User: The target is a YkgJ family cysteine cluster protein from a Nitrospirota bacterium: MSGDKKKQMTEAGCEGCPALCCSDLEESILRPTTNQDVENLRWQLHFESMKVFIRNSRWYLLTLGRCMYLGDDNFCTIYEKRHSTCREHMPPDCERYGEIYDVVFDTPDDLTRYIEKEKACKKRRAKAVKKKKQERQG
The starting binder is this nanobody: ELQLVESGGGLVQAGGSLTVSCAASGFSVQFNATHWSRQAPGKERELVATIKSWGSTNYADTVKGRFTISRDNAKNTLYLQMNSLKPEDTAMYYCARPSIRRYGRDYWGQGTQVTVSG

Here is the predicted structure of the unmutated complex.
């Protein structure tokens, strides 16, 4: 049993792609909720190869670096033995068709500014809800 | 869907000023790097100015001191203020949102023409 049919389906949706899914590693991560979570992500962002981004309210870590099994023809050399994540990672549900970034963090200070902005926004919303409740009673 | 729409190009006399705009949708100019590039007739597209997700800017040597990239986060709009314009600045001006991946796809507008008459 060859992988020729799966390669053909992948090639049809992957034709001309620089193998985005295998050229860098995108991992879903938990939203940082504690000061320690934030400090850990700030530390990771010291490294030029590390970026953090938010897409559709989900947090991701992007590590720049080529997969060892990415061949010179931009196809996986272990295609039939791919990890389940890679097997489910097919056009159009892949990076080629979804480079949408709601927020990008390149530096530790980017992350801190975002966290402080979100705290301020949450505080303003809470204050507005409290004021509306008081106005109804008044 | 990610879109970039440039406007504000036109004909300007040498020594004059012009501001071009780029309305962005599908992403936030506050939280993403963006840039202006230009392509003169018969030449390759060249980077003009960049603004990173939290505001740091960089300029090509050929425009440094004359051009200013900026943005209005509330309007989600990118700007390029061009002063002391020269005939050599004549080009189609494009705004773009680059990929953060090494080989990812940059998103480009259709461009706005700036023509500087000497």
Where does it sit?

Model: CDR3 covers a hydrophobic patch on the target's strands, formed by F53, L62, Y101 and V104 and bordered by acidic D24, E26, E95 and E99. CDR1 pairs with the backbone of target V104, and CDR2 meets the helix carrying target R113. Numbering is sequential along each chain, with no antibody scheme. All structures and binding outcomes here are computational predictions, not measurements.

User: With the start as the baseline, what do R101E and Y103V do?

Model: The modelled interaction gets much weaker. In the baseline, CDR3's R101 forms a salt bridge with target E26 and a hydrogen bond with target Y101, while binder Y103 rests against target P18 and S23. The variant cannot be placed reliably, but the acidic border would plausibly repel a glutamate.

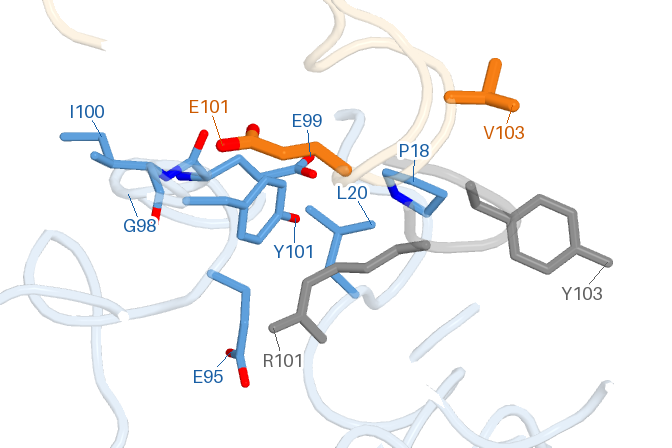
R101E and Y103V overlaid on the baseline pose near target P18, E95 and E99, with old side chains gray, new ones orange and target residues blue. These views use one predicted model apiece and draw its polar contacts as dashes; only those that persist from model to model count as bonds in the text.

User: What about G26M with R101I?

Model: This pair is expected to hurt badly. CDR1's G26 only grazes the target, whereas isoleucine at binder position 101 cannot make arginine's polar contacts. That loss is the likelier cause, though no dependable structure emerges to check it.

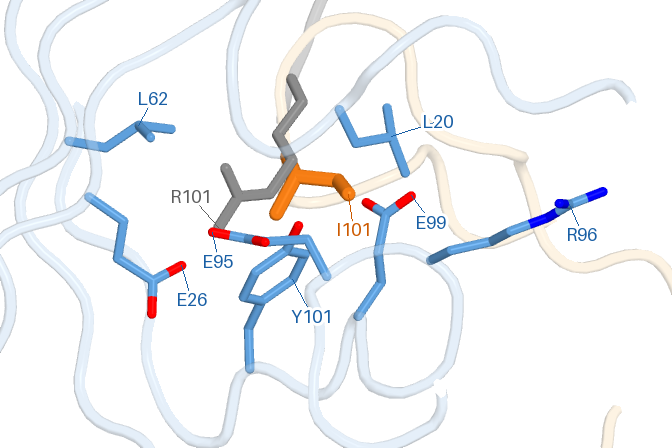
R101I overlaid on the baseline pose among target E26, L62, E95 and Y101.

User: And W54D with R101H?

Model: These swaps are predicted to stabilize the complex, and the variant becomes the baseline. Binder H101 gives up the salt bridge but hydrogen-bonds to target E26, E99 and Y101. In CDR2, W54 lies against target D110, R113 and Y114, while D54 scarcely reaches R113. CDR1 gains hydrogen bonds from S28 and N32 to the backbone of target D102, and from Q30 to target K117. Removing the bulky ring may let CDR1 settle, but neither swap is tested alone.

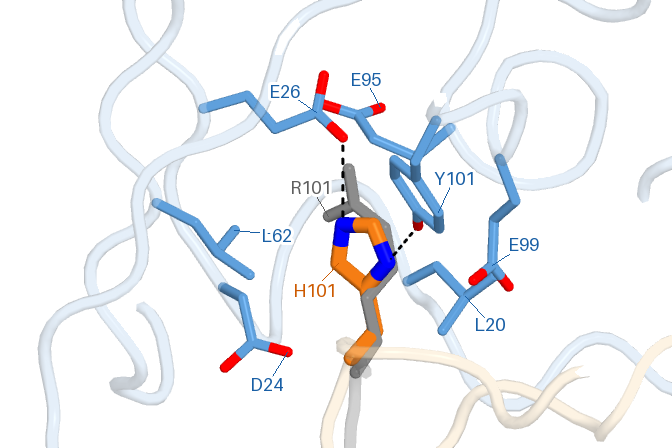
R101H among target D24, E26, E99 and Y101.

User: How do S99N and Y103F fare?

Model: They make the modelled interaction far weaker, leaving no trustworthy pose. In CDR3, S99 hydrogen-bonds to target E99, and Y103 touches target P18 and S23. Asparagine may be too large for serine's place, or the tyrosine hydroxyl may matter in a way its contacts do not show.

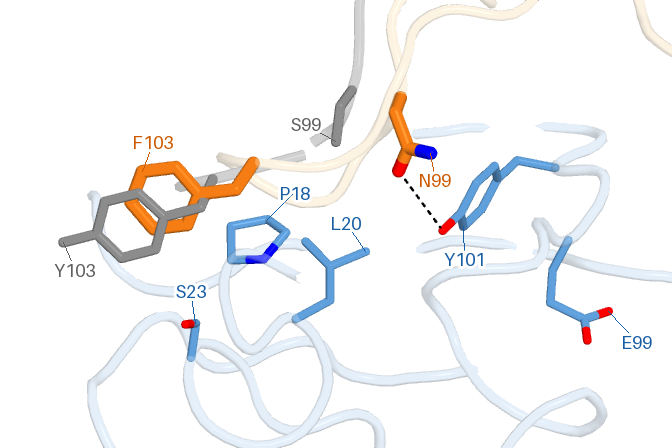
S99N and Y103F near target P18, S23 and E99.

User: What happens with S99G and H101L?

Model: The complex is predicted to be greatly destabilized, and the binder's position is uncertain. Neither new residue can supply the side-chain hydrogen bonds that S99 makes to target E99 and H101 makes to target E26, E99 and Y101. Glycine may also loosen the loop.

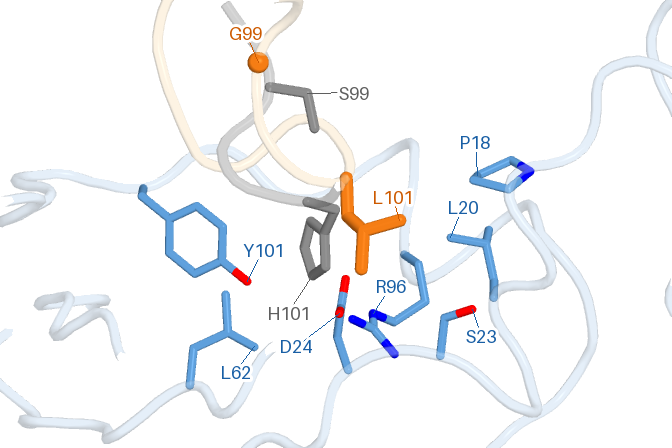
S99G and H101L near target D24, L62 and Y101.

User: What does Q30E do alone?

Model: It is expected to help, and it joins the baseline. This CDR1 swap turns a hydrogen bond with target K117 into a salt bridge, with added packing. Binder F31 and S53 also gain contact with target R113. Since glutamate is about the size of glutamine, the benefit probably comes from placing a negative charge beside the helix's lysine.

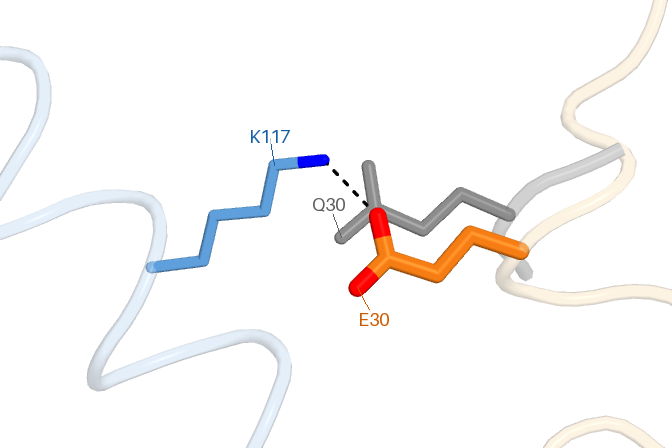
Q30E beside target K117.

User: What about H101R with R102Q?

Model: The modelled interaction gets stronger, so both swaps enter the baseline. Binder R101 forms salt bridges with target E26 and E95, where histidine offers hydrogen bonding and packing. It also hydrogen-bonds to target Y101 and the L20 backbone. Binder Q102 trades arginine's salt bridge with target D24 for a hydrogen bond and keeps the backbone links to target S23 and D24. Positive charge seems better placed at 101 than at 102, although the effects cannot be separated.

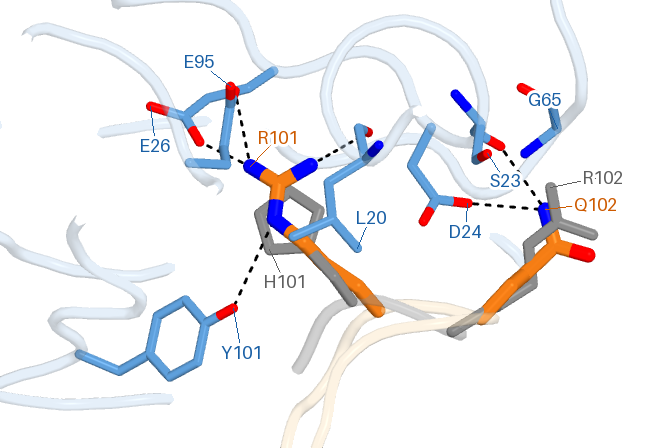
H101R and R102Q among target S23, D24, E26 and E95.

User: And Q102N with Y103L?

Model: Predicted stability is essentially unchanged, and the baseline stays. The shorter N102 still hydrogen-bonds to target D24 but loses target S23 and L64. Binder L103 keeps tyrosine's contact with target S23 and adds P18, while binder F27 meets target D102. These gains and losses may cancel.

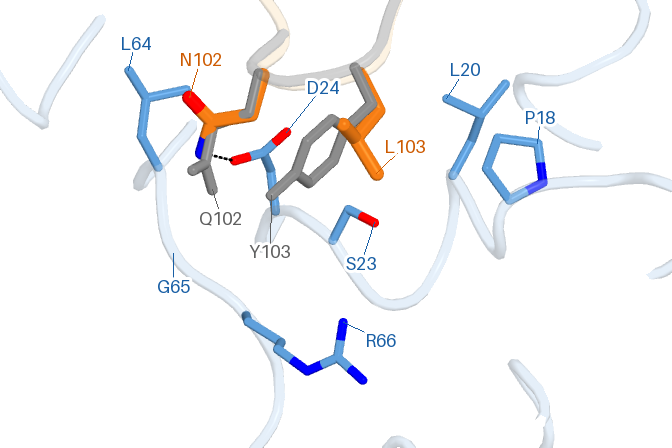
Q102N and Y103L near target P18, S23, D24 and L64.

User: How do S53R and I100E compare?

Model: Together they are expected to hurt. CDR2's R53 keeps serine's backbone bond to target R113 and adds salt bridges to target D106 and D110, though it approaches the target's positive K51. CDR3's E100 pairs with that lysine, but loses isoleucine's packing against target F53 and L62 and sits near the negative D106. A charge on the hydrophobic patch probably costs more than the new salt bridges return.

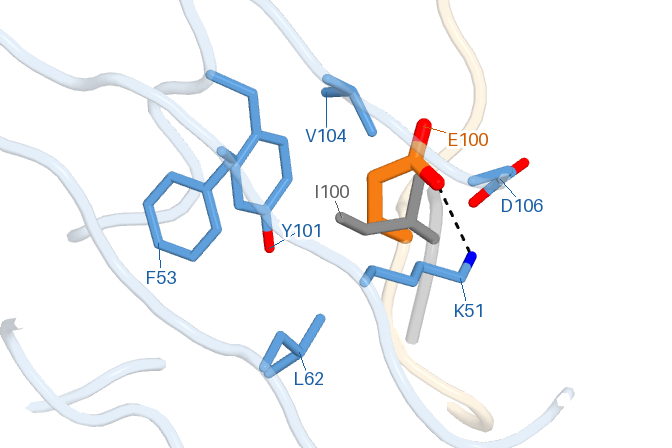
I100E among target K51, F53, L62 and D106.

User: What do S53P and G104L do?

Model: They are predicted to destabilize the complex severely, with no clear bound arrangement. Proline could disturb the backbone hydrogen bond from binder S53 to target R113. CDR3's G104 only brushes target L20 and E99, but leucine might crowd that spot or alter the loop's shape.

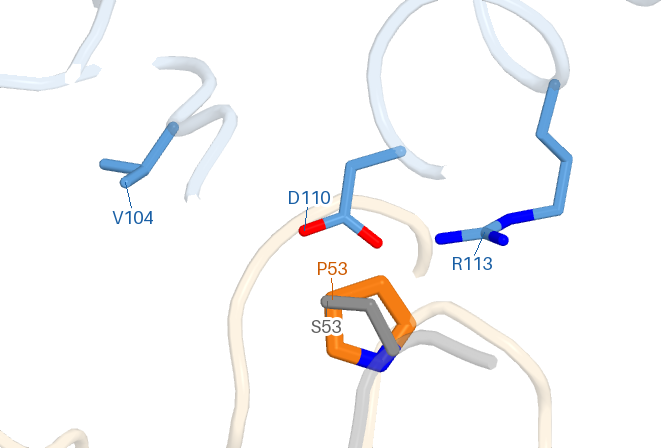
S53P near target V104, D110 and R113.

User: What about F27Y with R101K?

Model: Here the modelled interaction gets weaker. CDR1's Y27 rests against target D102, which phenylalanine hardly reaches. Binder K101 keeps the salt bridge to target E95 but loses arginine's contacts with target E26, L62 and Y101. This suggests that charge alone cannot replace arginine's broad, hydrogen-bonding tip.

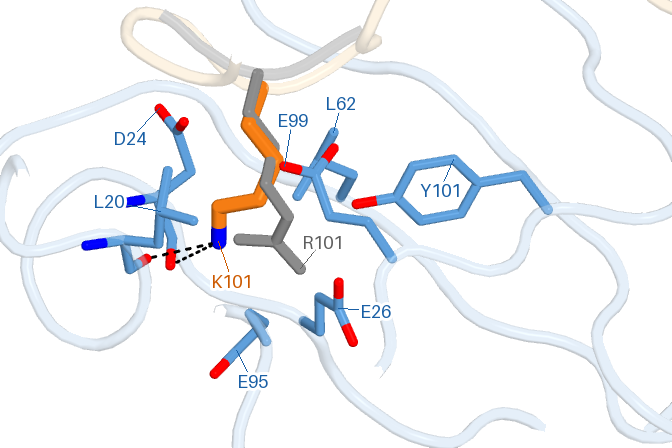
R101K among target D24, E26, E95 and Y101.

User: And N32W with I100E?

Model: This variant is expected to hurt greatly, and its placement is unresolved. In the baseline, CDR1's N32 hydrogen-bonds to the backbone of target Y101 and D102, while binder I100 covers the hydrophobic patch. Tryptophan probably fits poorly against that backbone, and glutamate again brings charge to a nonpolar surface.

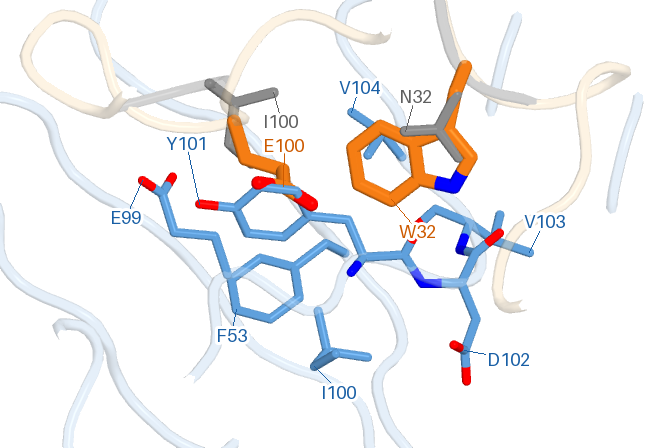
N32W and I100E overlaid on the baseline pose near target F53, Y101, D102 and V104.

User: How does I100L with Q102Y fare?

Model: The pair is predicted to destabilize the complex. Binder L100 retains the hydrophobic patch but loses target K51. Binder Y102 keeps only a backbone bond to target D24, giving up glutamine's other contacts with target S23, D24 and L64. Nearby, binder R101 loses its hydrogen bond to target Y101. More is lost at position 102, but either swap could contribute.

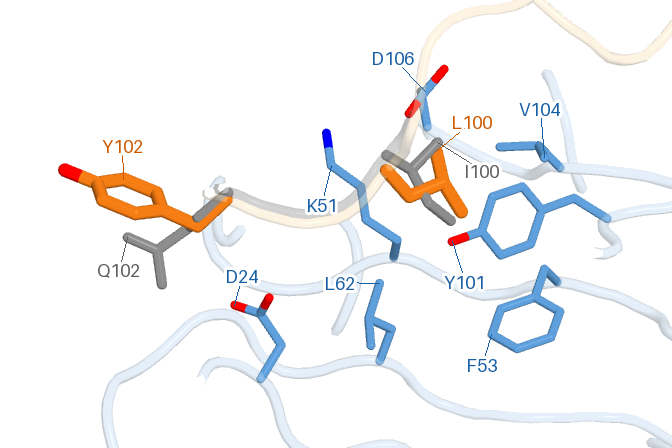
I100L and Q102Y near target D24, K51, F53 and L62.

User: What happens with E30D and I100Y?

Model: The result is a weaker modelled interaction. Binder D30 keeps the salt bridge to target K117 and adds another to R113. Binder Y100 still touches target Y101 and V104 but loses K51, F53 and L62, so its flat ring may suit the patch less well than isoleucine does.

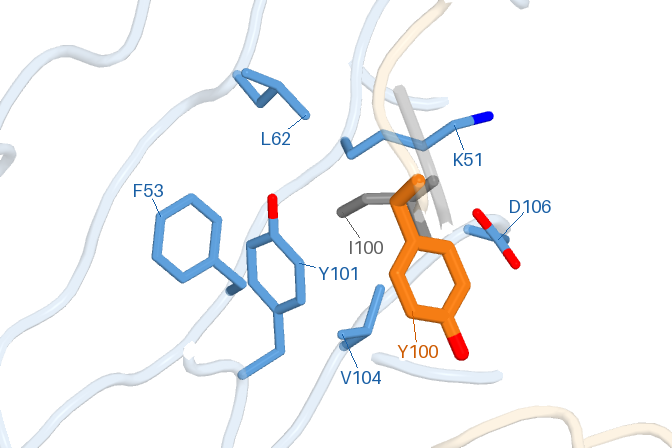
I100Y among target K51, F53, L62, Y101 and V104.

User: What about E30A with S53Q?

Model: They are expected neither to help nor to hurt appreciably, so the baseline stands. Binder A30 loses the salt bridge to target K117. Binder Q53 exchanges serine's bond to target R113 for hydrogen bonds to target D106 and the V104 backbone, plus packing against D110. The CDR2 gains may offset the CDR1 loss.

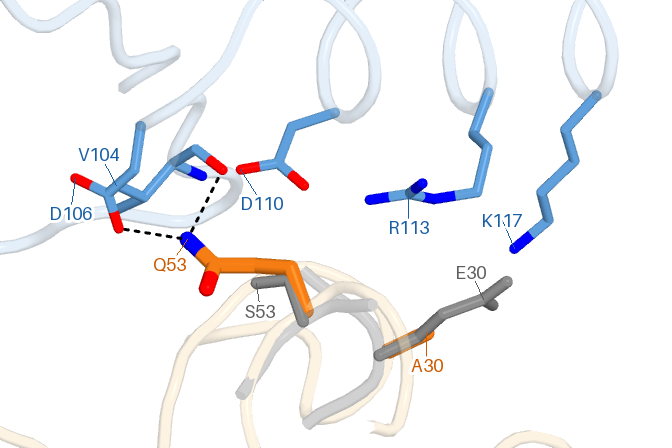
E30A and S53Q near target V104, D106, D110 and K117.

User: And E30W with D54L?

Model: The modelled interaction becomes much weaker. Binder L54 lies against target D109, D110 and R113, where aspartate makes little contact. Binder W30 gains a backbone bond to target R113 but loses the K117 salt bridge. Hydrogen bonds from binder S28 to target D102 and from binder N32 to target Y101 also disappear. Bulk beside the helix may push CDR1 out of place.

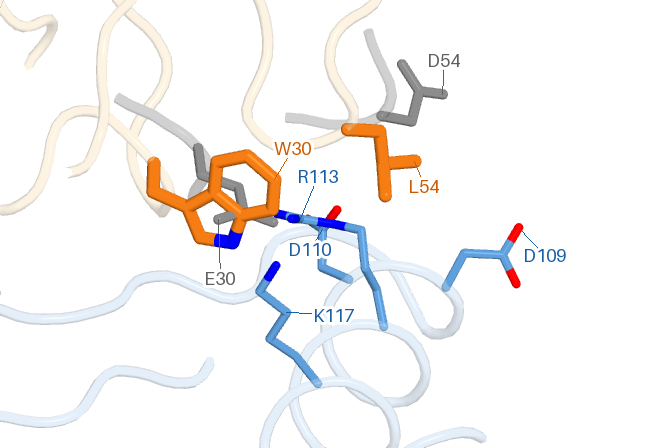
E30W and D54L near target D109, D110, R113 and K117.

User: Which design ranks highest overall?

Model: It is the baseline carrying Q30E, W54D and R102Q, with arginine at 101 as in the start: ELQLVESGGGLVQAGGSLTVSCAASGFSVEFNATHWSRQAPGKERELVATIKSDGSTNYADTVKGRFTISRDNAKNTLYLQMNSLKPEDTAMYYCARPSIRQYGRDYWGQGTQVTVSG
Its modelled interaction is far stronger than that of the start, though confidence in the predicted interface is moderate.

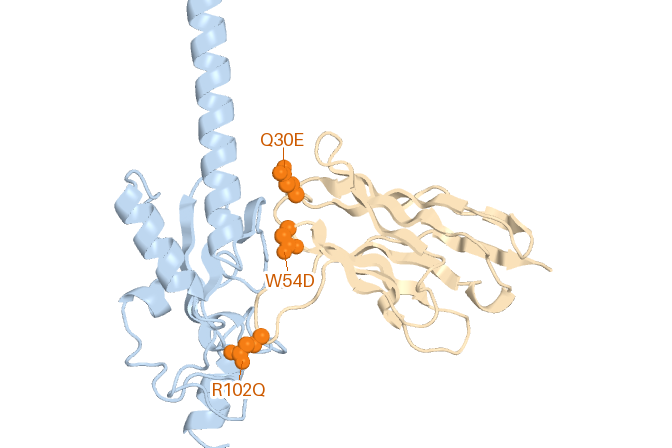
The whole final complex, with the target pale blue, the binder pale orange and side chains that differ from the start as orange spheres.

User: What does this target want from a binder?

Model: In CDR3, the predictions favor isoleucine at 100 on the hydrophobic patch and arginine at 101 between target E26 and E95, with histidine a workable alternative. They also favor a small hydrogen-bonding serine at binder position 99 and an amide at 102 facing target D24. In CDR1, S28, F31 and N32 hold the target backbone from Y101 to V104, and glutamate at 30 suits target K117, though alanine is tolerated alongside S53Q.

Variants with acidic or aromatic residues at binder position 100, or acidic, aliphatic or lysine residues at 101, are predicted to bind less well. So are those with bulky residues at 32, at 104, or at 30 and 54 together, and the variant with proline at 53. These are choices to avoid, with the caveat that each is judged from paired swaps.